The target is a NIPSNAP domain-containing protein from Rhodobacterales.

Target sequence: MSIARITMMEYLSEKDVVASENFYQTIQKDWFGNAQAIINVRTGPTSLLSLAVYSSYADAESNLPKRKEFQEIVKDKFTVVDSFYYEGDITYFEASKAKEIKAEWKN

Starting minibinder sequence: MAKYPKRPPTRAEKRLLVRLVKTVRASAKASGEIDMDDVDDALYLMVRHFNAGDFDEAEEIIEEFIEENFGGNDEVWEAFYALFDAV

Predicted structure:
Amino acid sequence: MSIARITMMEYLSEKDVVASENFYQTIQKDWFGNAQAIINVRTGPTSLLSLAVYSSYADAESNLPKRKEFQEIVKDKFTVVDSFYYEGDITYFEASKAKEIKAEWKN
Amino acid sequence: MAKYPKRPPTRAEKRLLVRLVKTVRASAKASGEIDMDDVDDALYLMVRHFNAGDFDEAEEIIEEFIEENFGGNDEVWEAFYALFDAV
Repeated sequence: MSIARITMMEYLSEKDVVASENFYQTIQKDWFGNAQAIINVRTGPTSLLSLAVYSSYADAESNLPKRKEFQEIVKDKFTVVDSFYYEGDITYFEASKAKEIKAEWKN
Repeated sequence: MAKYPKRPPTRAEKRLLVRLVKTVRASAKASGEIDMDDVDDALYLMVRHFNAGDFDEAEEIIEEFIEENFGGNDEVWEAFYALFDAV
């Protein structure tokens, strides 16, 4: 069963969100490359949501040590006020009608 | 003095922490009287202690900052007490 892990991050400032995403871009392939899809969403000036899709709970579990390391680095170098996640079975997925998805990361 | 036990904060306490941070930042921006670097430095120290479970130090840091910069601001004090009365 495919699953999603949804992480919510609350940062002190907009600067912290930008810095954290810059760091994420440098390590995401190496640290989280077993995810089938990752969608990062700016949900507010100081808020970010990350949705990661895995093909199994075992694949998702295998990333938890690296996820912990990422969180520790981010909390040490940037000001994270709060962070949590939850995960569960994907009960519906549709992307056959997707047009070109534009994702822009601003430095 | 009656000190908070050192423990990880709960989910509910972290939500109140986020609200306090946002309230202080919004109030500082609205006044235009406080250097936002000073605001963010104080909030950073408070957040680090709070998330490490050192509630006494977190409370001391932010209470002194609010007294100095937001003394008559009921909204800021309400957010402060909402958090530290819950701890």

All structures and binding outcomes here are computed predictions, not measurements.

The first mutant changes K to R at position 22, in the binder's first helix, and Y to K at position 44, in its second. The modelled interaction gets stronger. R22 keeps the salt bridge to target E10 and adds a hydrogen bond to target S47, plausibly because arginine's broad tip can serve both partners. K44 rests against target T79, as the tyrosine did. Elsewhere, binder N51 gains a hydrogen bond to the backbone of target V80, while binder R25 loses its bond to the backbone of target L12. Neither substitution can be credited alone, and both pass into the working design.

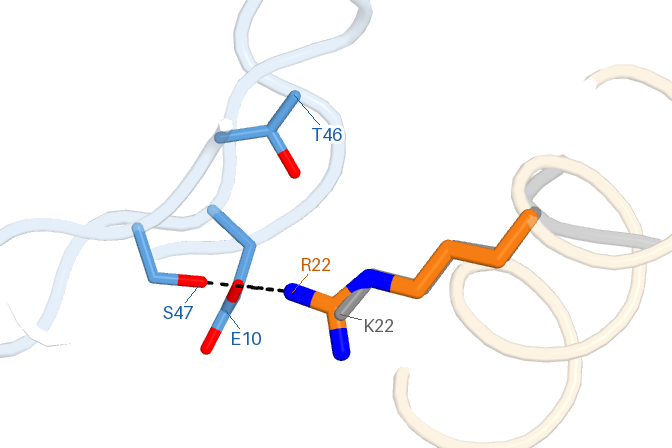
K to R at position 22 beside target E10, T46 and S47, with the old side chain gray, the new one orange and target residues blue. The close-ups each come from a single predicted structure, whose polar contacts are dashed; the text follows the consensus of the predictions, so the two can differ.

Next comes V to L at position 47, in the second helix. This mutant is far inferior by the score. V47 sits against target T79 and V81, whereas the leucine version cannot be placed on the target with confidence. Both side chains are hydrophobic, so the likely problem is shape: leucine branches farther from the backbone and may crowd this spot. Valine stays.

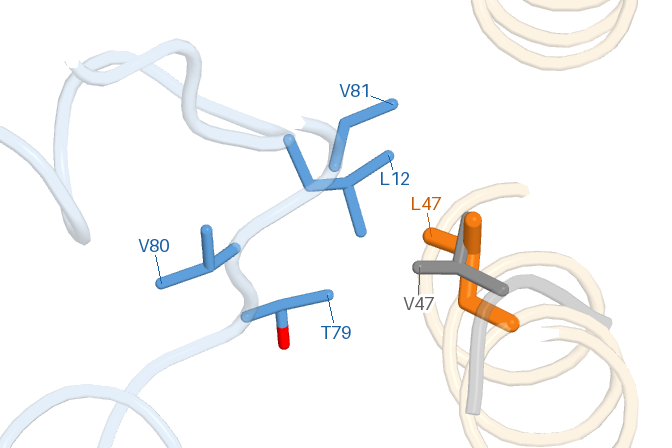
V to L at position 47, with target L12, T79, V80 and V81.

Changing D to F at position 40, also in the second helix, strengthens the modelled interaction. The aspartate lay against target L12, and the phenylalanine covers both L12 and S13. An aromatic ring is probably a better neighbor for leucine than a charged group that prefers water. Binder R25 also shifts, leaving target S13, regaining its hydrogen bond to the L12 backbone, and both touching and hydrogen bonding to target T46. Binder V21 loses contact with target L12. F40 joins the working design.

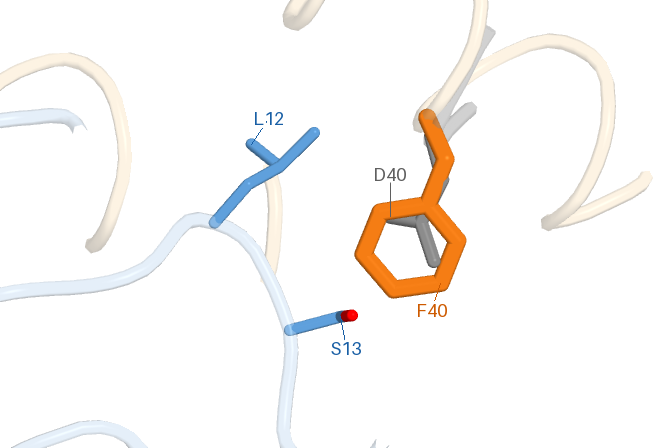
D to F at position 40, with target L12 and S13.

A double mutant combines R to F at position 22 with K to Y at position 44. The modelled interaction becomes much weaker, and no reliable complex emerges. Phenylalanine cannot replace the polar bonds from R22 to target E10 and S47. Tyrosine, which displaces the lysine beside target T79, was already accommodated there in the starting design. Suspicion therefore falls mainly on position 22, although the substitutions are not separated. Neither is kept.

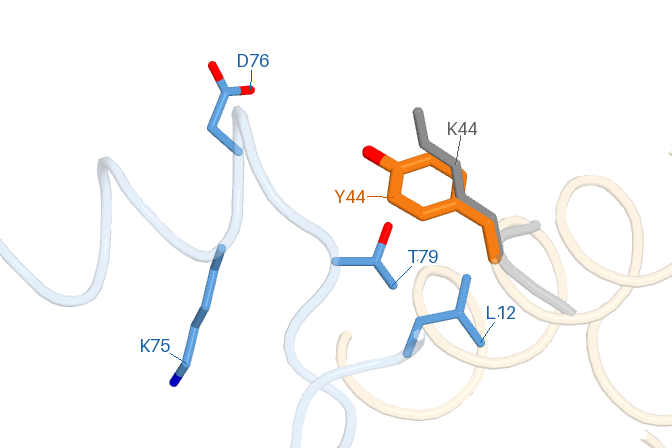
K to Y at position 44, laid onto the earlier design's pose, with target L12, K75, D76 and T79.

With R to K at position 25, in the first helix, the score is essentially unchanged. Lysine preserves the hydrogen bond to the backbone of target L12 but gives up the arginine's packing and hydrogen bonding with target T46. This suggests that the T46 contacts add little. The working design keeps R25.

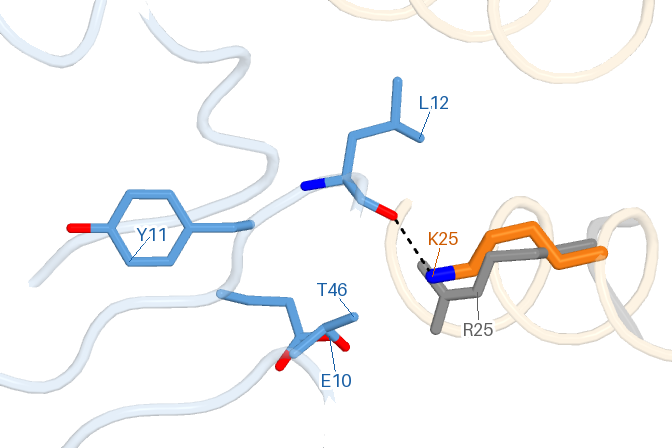
R to K at position 25, with target E10, Y11, L12 and T46.

Two first-helix substitutions follow, K to N at position 14 and V to H at position 18. The result is far inferior by the score. In the working design, K14 lies along target D82 and forms a salt bridge with it, while V18 nestles against target E10 and V81. The mutant has no dependable placement. Losing the charge could matter, as could forcing a larger, polar ring into the valine's space, and the pair is dropped.

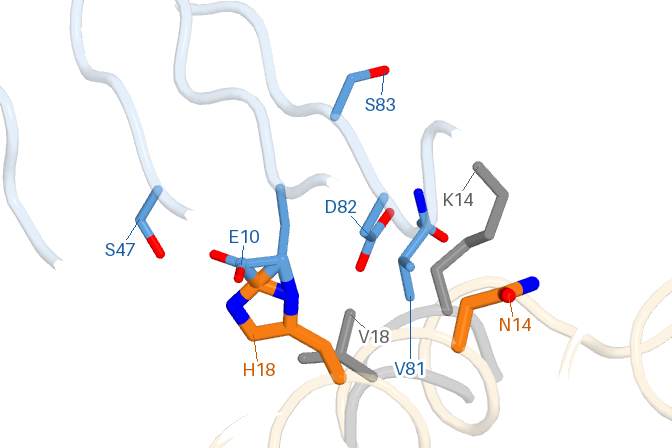
V to H at position 18 and K to N at position 14, with target E10, S47, V81, D82 and S83.

Substituting R to K at position 48, in the second helix, leaves the modelled interaction about as strong as before. R48 donates a hydrogen bond to the backbone of target D76, and the shorter lysine finds no lasting partner. That bond appears dispensable, at least when the positive charge remains. R48 is retained.

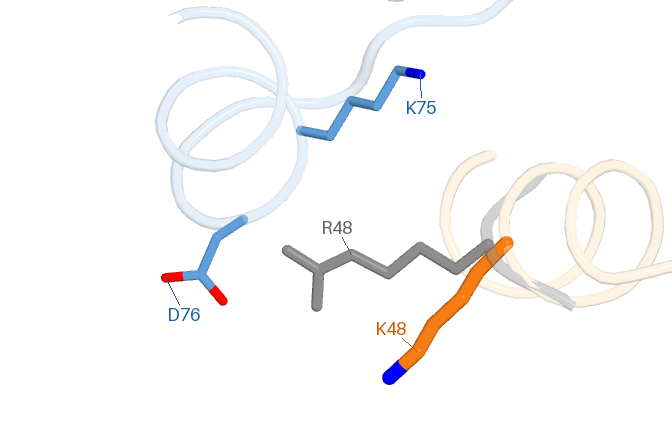
R to K at position 48, with target K75 and D76.

The next mutant pairs R to K at position 11 with R to Y at position 22, both in the first helix. The modelled interaction weakens sharply. R11 ordinarily forms a salt bridge with target D82 and leans on target F84, and R22 engages target E10 and S47, but the mutant's position on the target is uncertain. Lysine keeps the charge without arginine's flat face, and tyrosine cannot form a salt bridge. An aromatic residue at position 22 again accompanies a large loss, though again alongside another substitution. Both arginines stay.

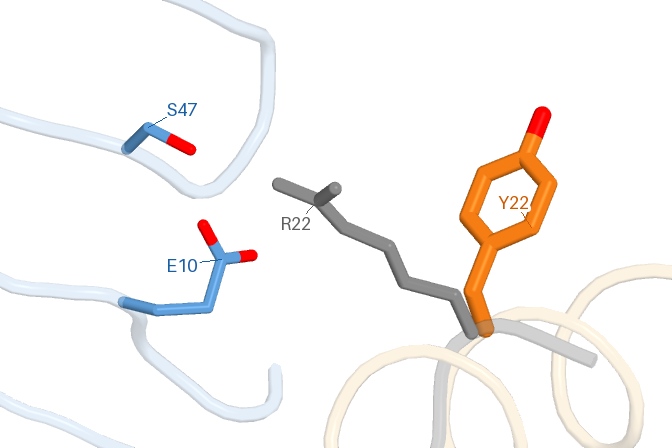
R to Y at position 22, with target E10 and S47.

Combining K to R at position 14 with R to K at position 48 gives a mutant that is inferior by the score. R14 keeps the packing and salt bridge with target D82. K48 loses the bond to the target D76 backbone and only brushes K75, D76, F78 and T79. Because the position 48 substitution was neutral alone, R14 or the combination seems responsible, but the contacts do not show why. The working design is unchanged.

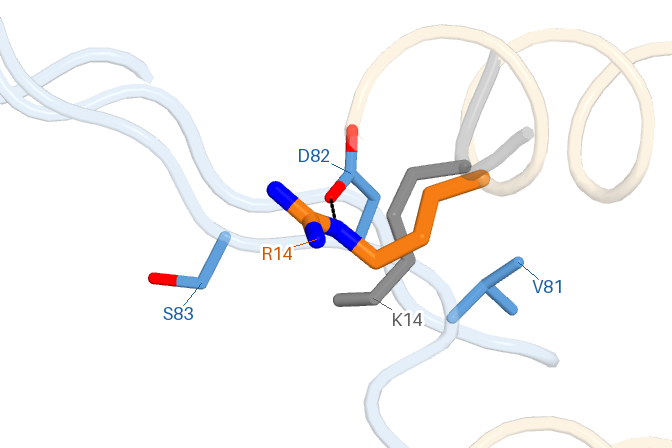
K to R at position 14, with target V81, D82 and S83.

Another pairing is K to S at position 14 with V to I at position 47. By the score, it is superior to the working design. S14 gives up the salt bridge and scarcely reaches target D82, while I47 holds on to target T79 and V81 and extends to L12. Isoleucine branches next to the backbone, as valine does, so it may preserve a fit that leucine disrupted while adding hydrophobic surface. This is a plausible source of the gain, though neither substitution is tested alone. Both are carried forward.

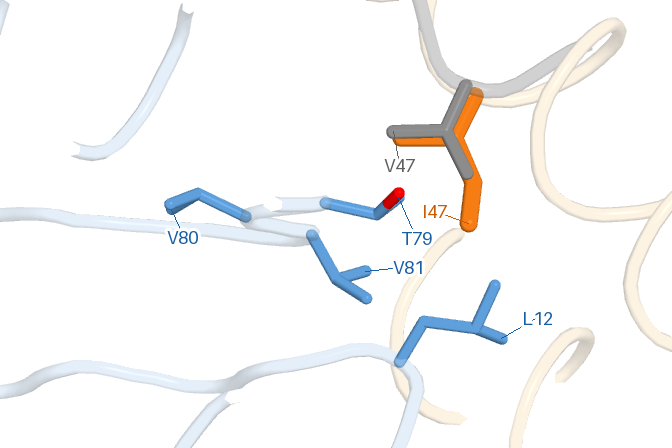
V to I at position 47, with target L12, T79, V80 and V81.

P to K at position 5, in a loop, and E to A at position 68, in the third helix, together make no appreciable difference to the score. Neither position has a persistent contact with the target before or after, which probably explains why the shift in charge matters so little. They are not adopted.

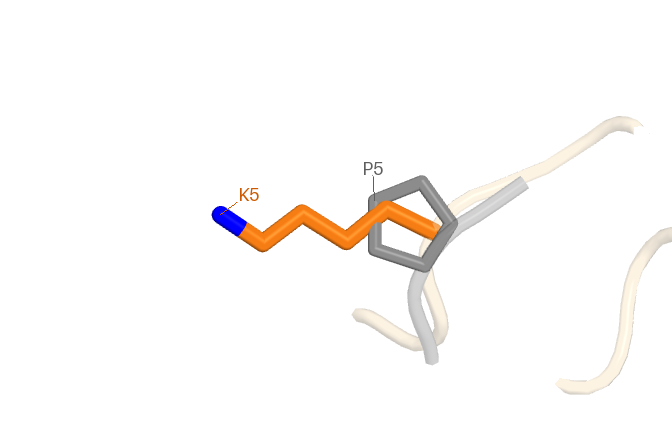
P to K at position 5, with no target residue near enough to draw.

After N to S at position 51, in the second helix, the modelled interaction is weaker. N51 hydrogen bonds to the backbone of target V80 and V81, where a loop runs into a strand, and serine seems too short to do the same. Binder I47 also loses contact with target L12, and binder R48 loses the hydrogen bond it makes in the current working design to the backbone of target F78. The asparagine may thus help seat this whole stretch of helix, and it remains.

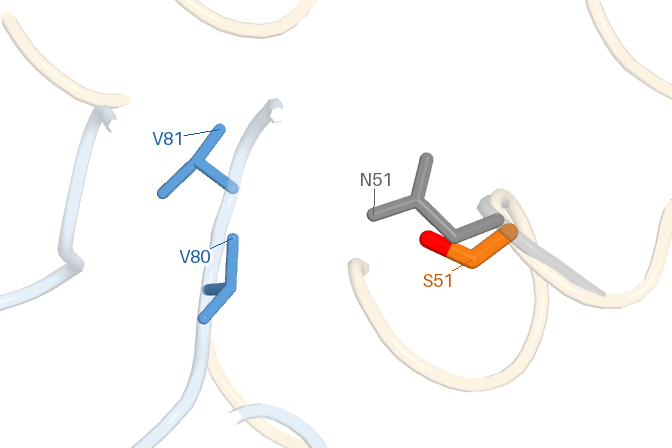
N to S at position 51, with target V80 and V81.

The mutant with R to A at position 25 is inferior by the score. Alanine holds neither the backbone of target L12 nor target T46. Hydrogen bonds from binder R48 to target F78 and from binder N51 to target V80 disappear too. Lysine here kept the L12 bond at no evident cost, so the useful feature is probably a long, positively charged donor that reaches the target backbone. R25 stays.

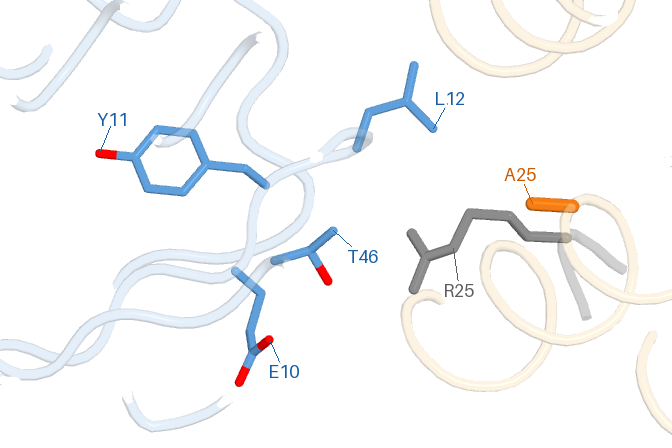
R to A at position 25, with target E10, Y11, L12 and T46.

K to Q at position 29, in the first helix, comes with E to A at position 67, in the third. The modelled interaction holds level. K29 formed a salt bridge with target E14 in the starting design, but it has no stable partner in the working design, and glutamine finds none either. Position 67 likewise stays out of regular contact with the target. Neither substitution is taken up.

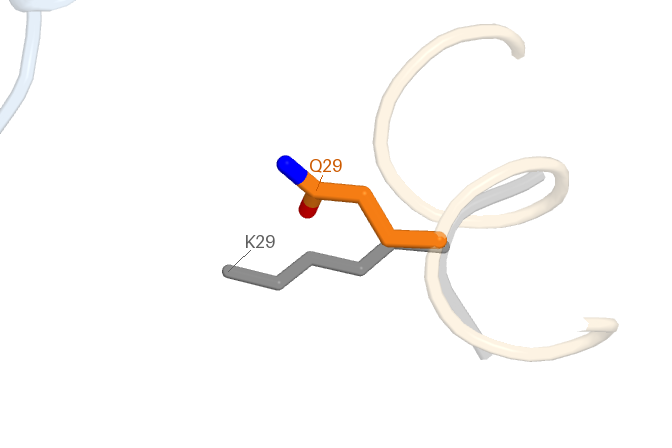
K to Q at position 29, with no target residue close enough to show.

In the second helix, F to V at position 40 and L to A at position 43 make the modelled interaction far weaker. F40 covers target L12 and S13, and L43 also presses against L12. With both side chains shortened, the prediction settles on no trustworthy arrangement. Stripping the hydrophobic cover from target L12 is the likely cause, although each substitution's share is unknown. The larger residues are kept.

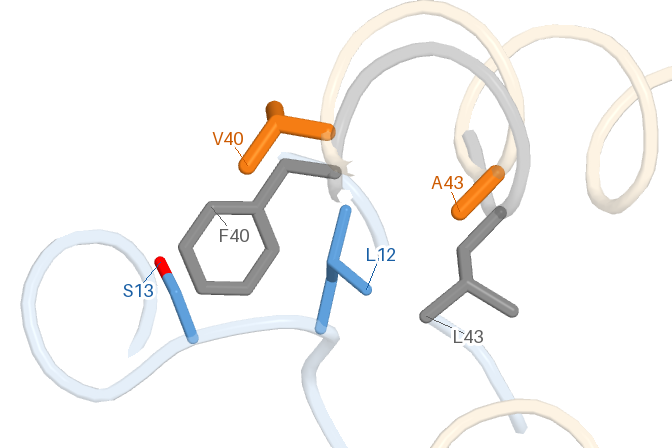
F to V at position 40 and L to A at position 43, with target L12 and S13.

A mutant with P to K at position 8, in a loop, and R to K at position 25 is roughly equal to the working design by the score. Position 8 has no consistent target contact with either residue. K25 again keeps the hydrogen bond to the target L12 backbone while releasing T46, and binder F40 slips off target S13. This supports the idea that the backbone bond matters more than those neighboring contacts. The working design stays as it is.

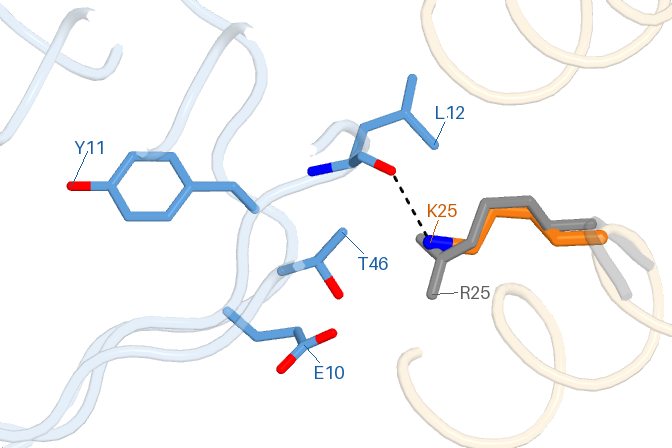
R to K at position 25, shown among target E10, Y11, L12 and T46.

R to F at position 25 together with R to F at position 48 is far inferior by the score. The arginines hydrogen bond to the target backbone, R25 at L12 and R48 at F78, and R25 also engages target T46. Phenylalanine's side chain can donate no such bonds, and the mutant yields no convincing complex. The loss is larger than with alanine at position 25 alone, so ring bulk or the removal of a second positive charge may contribute. Both substitutions are discarded.

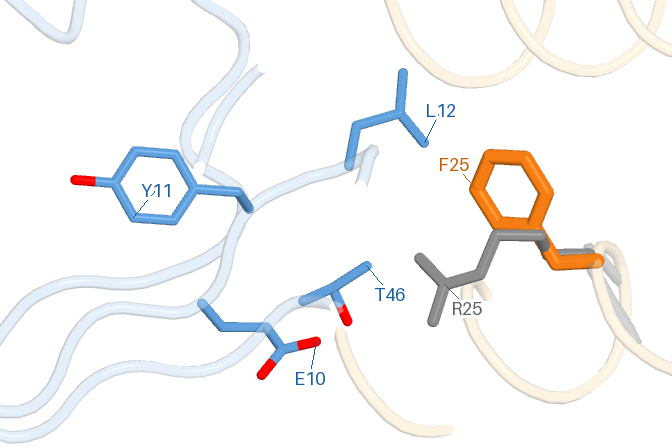
R to F at position 25, laid onto the earlier design's pose, with target E10, Y11, L12 and T46.

The best design overall carries K to S at position 14, K to R at position 22, D to F at position 40, Y to K at position 44 and V to I at position 47. It is far superior to the starting design by the score, and its interface is predicted with confidence.

Final sequence: MAKYPKRPPTRAESRLLVRLVRTVRASAKASGEIDMDDVFDALKLMIRHFNAGDFDEAEEIIEEFIEENFGGNDEVWEAFYALFDAV

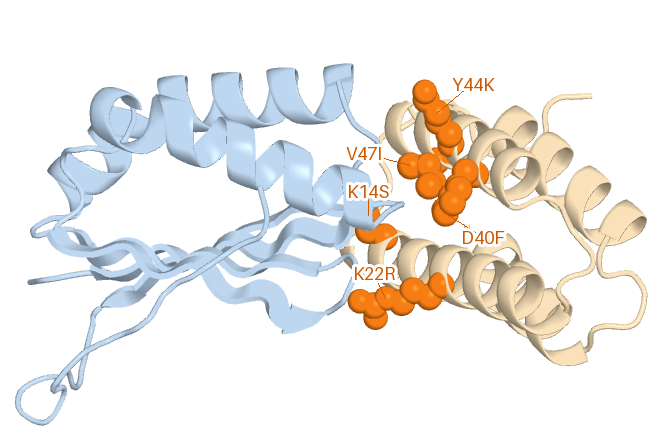
The whole final complex, with the target pale blue, the binder pale orange and side chains that differ from the start as orange spheres.

The predictions favor a binder whose first two helices lay hydrophobic side chains over target L12 and V81. Binder L17, V18 and V21 meet V81, binder F40 and L43 cover L12, and I47 spans both. Phenylalanine is preferred to aspartate at position 40, and position 47 suits a side chain branched near the backbone, isoleucine or valine.

Around this patch, the predictions favor polar side chains long enough to reach the target's acidic groups and backbone. These are arginine at position 11 for target D82, arginine at 22 for target E10 and S47, arginine or lysine at 25 for the target L12 backbone, and asparagine at 51 for the backbone of target V80 and V81. Binder K44 rests on target T79, position 48 accepts lysine as a lone substitution, and position 14 can do without its salt bridge, at least alongside I47. The substitutions tried away from the interface offer no predicted benefit.

The predictions argue most directly against leucine at 47, alanine at 25 and serine at 51. On the less certain evidence of paired substitutions, they also disfavor aromatic residues in place of the arginines at 22, 25 and 48, histidine at 18 with asparagine at 14, arginine at 14 with lysine at 48, and shrinking positions 40 and 43 together.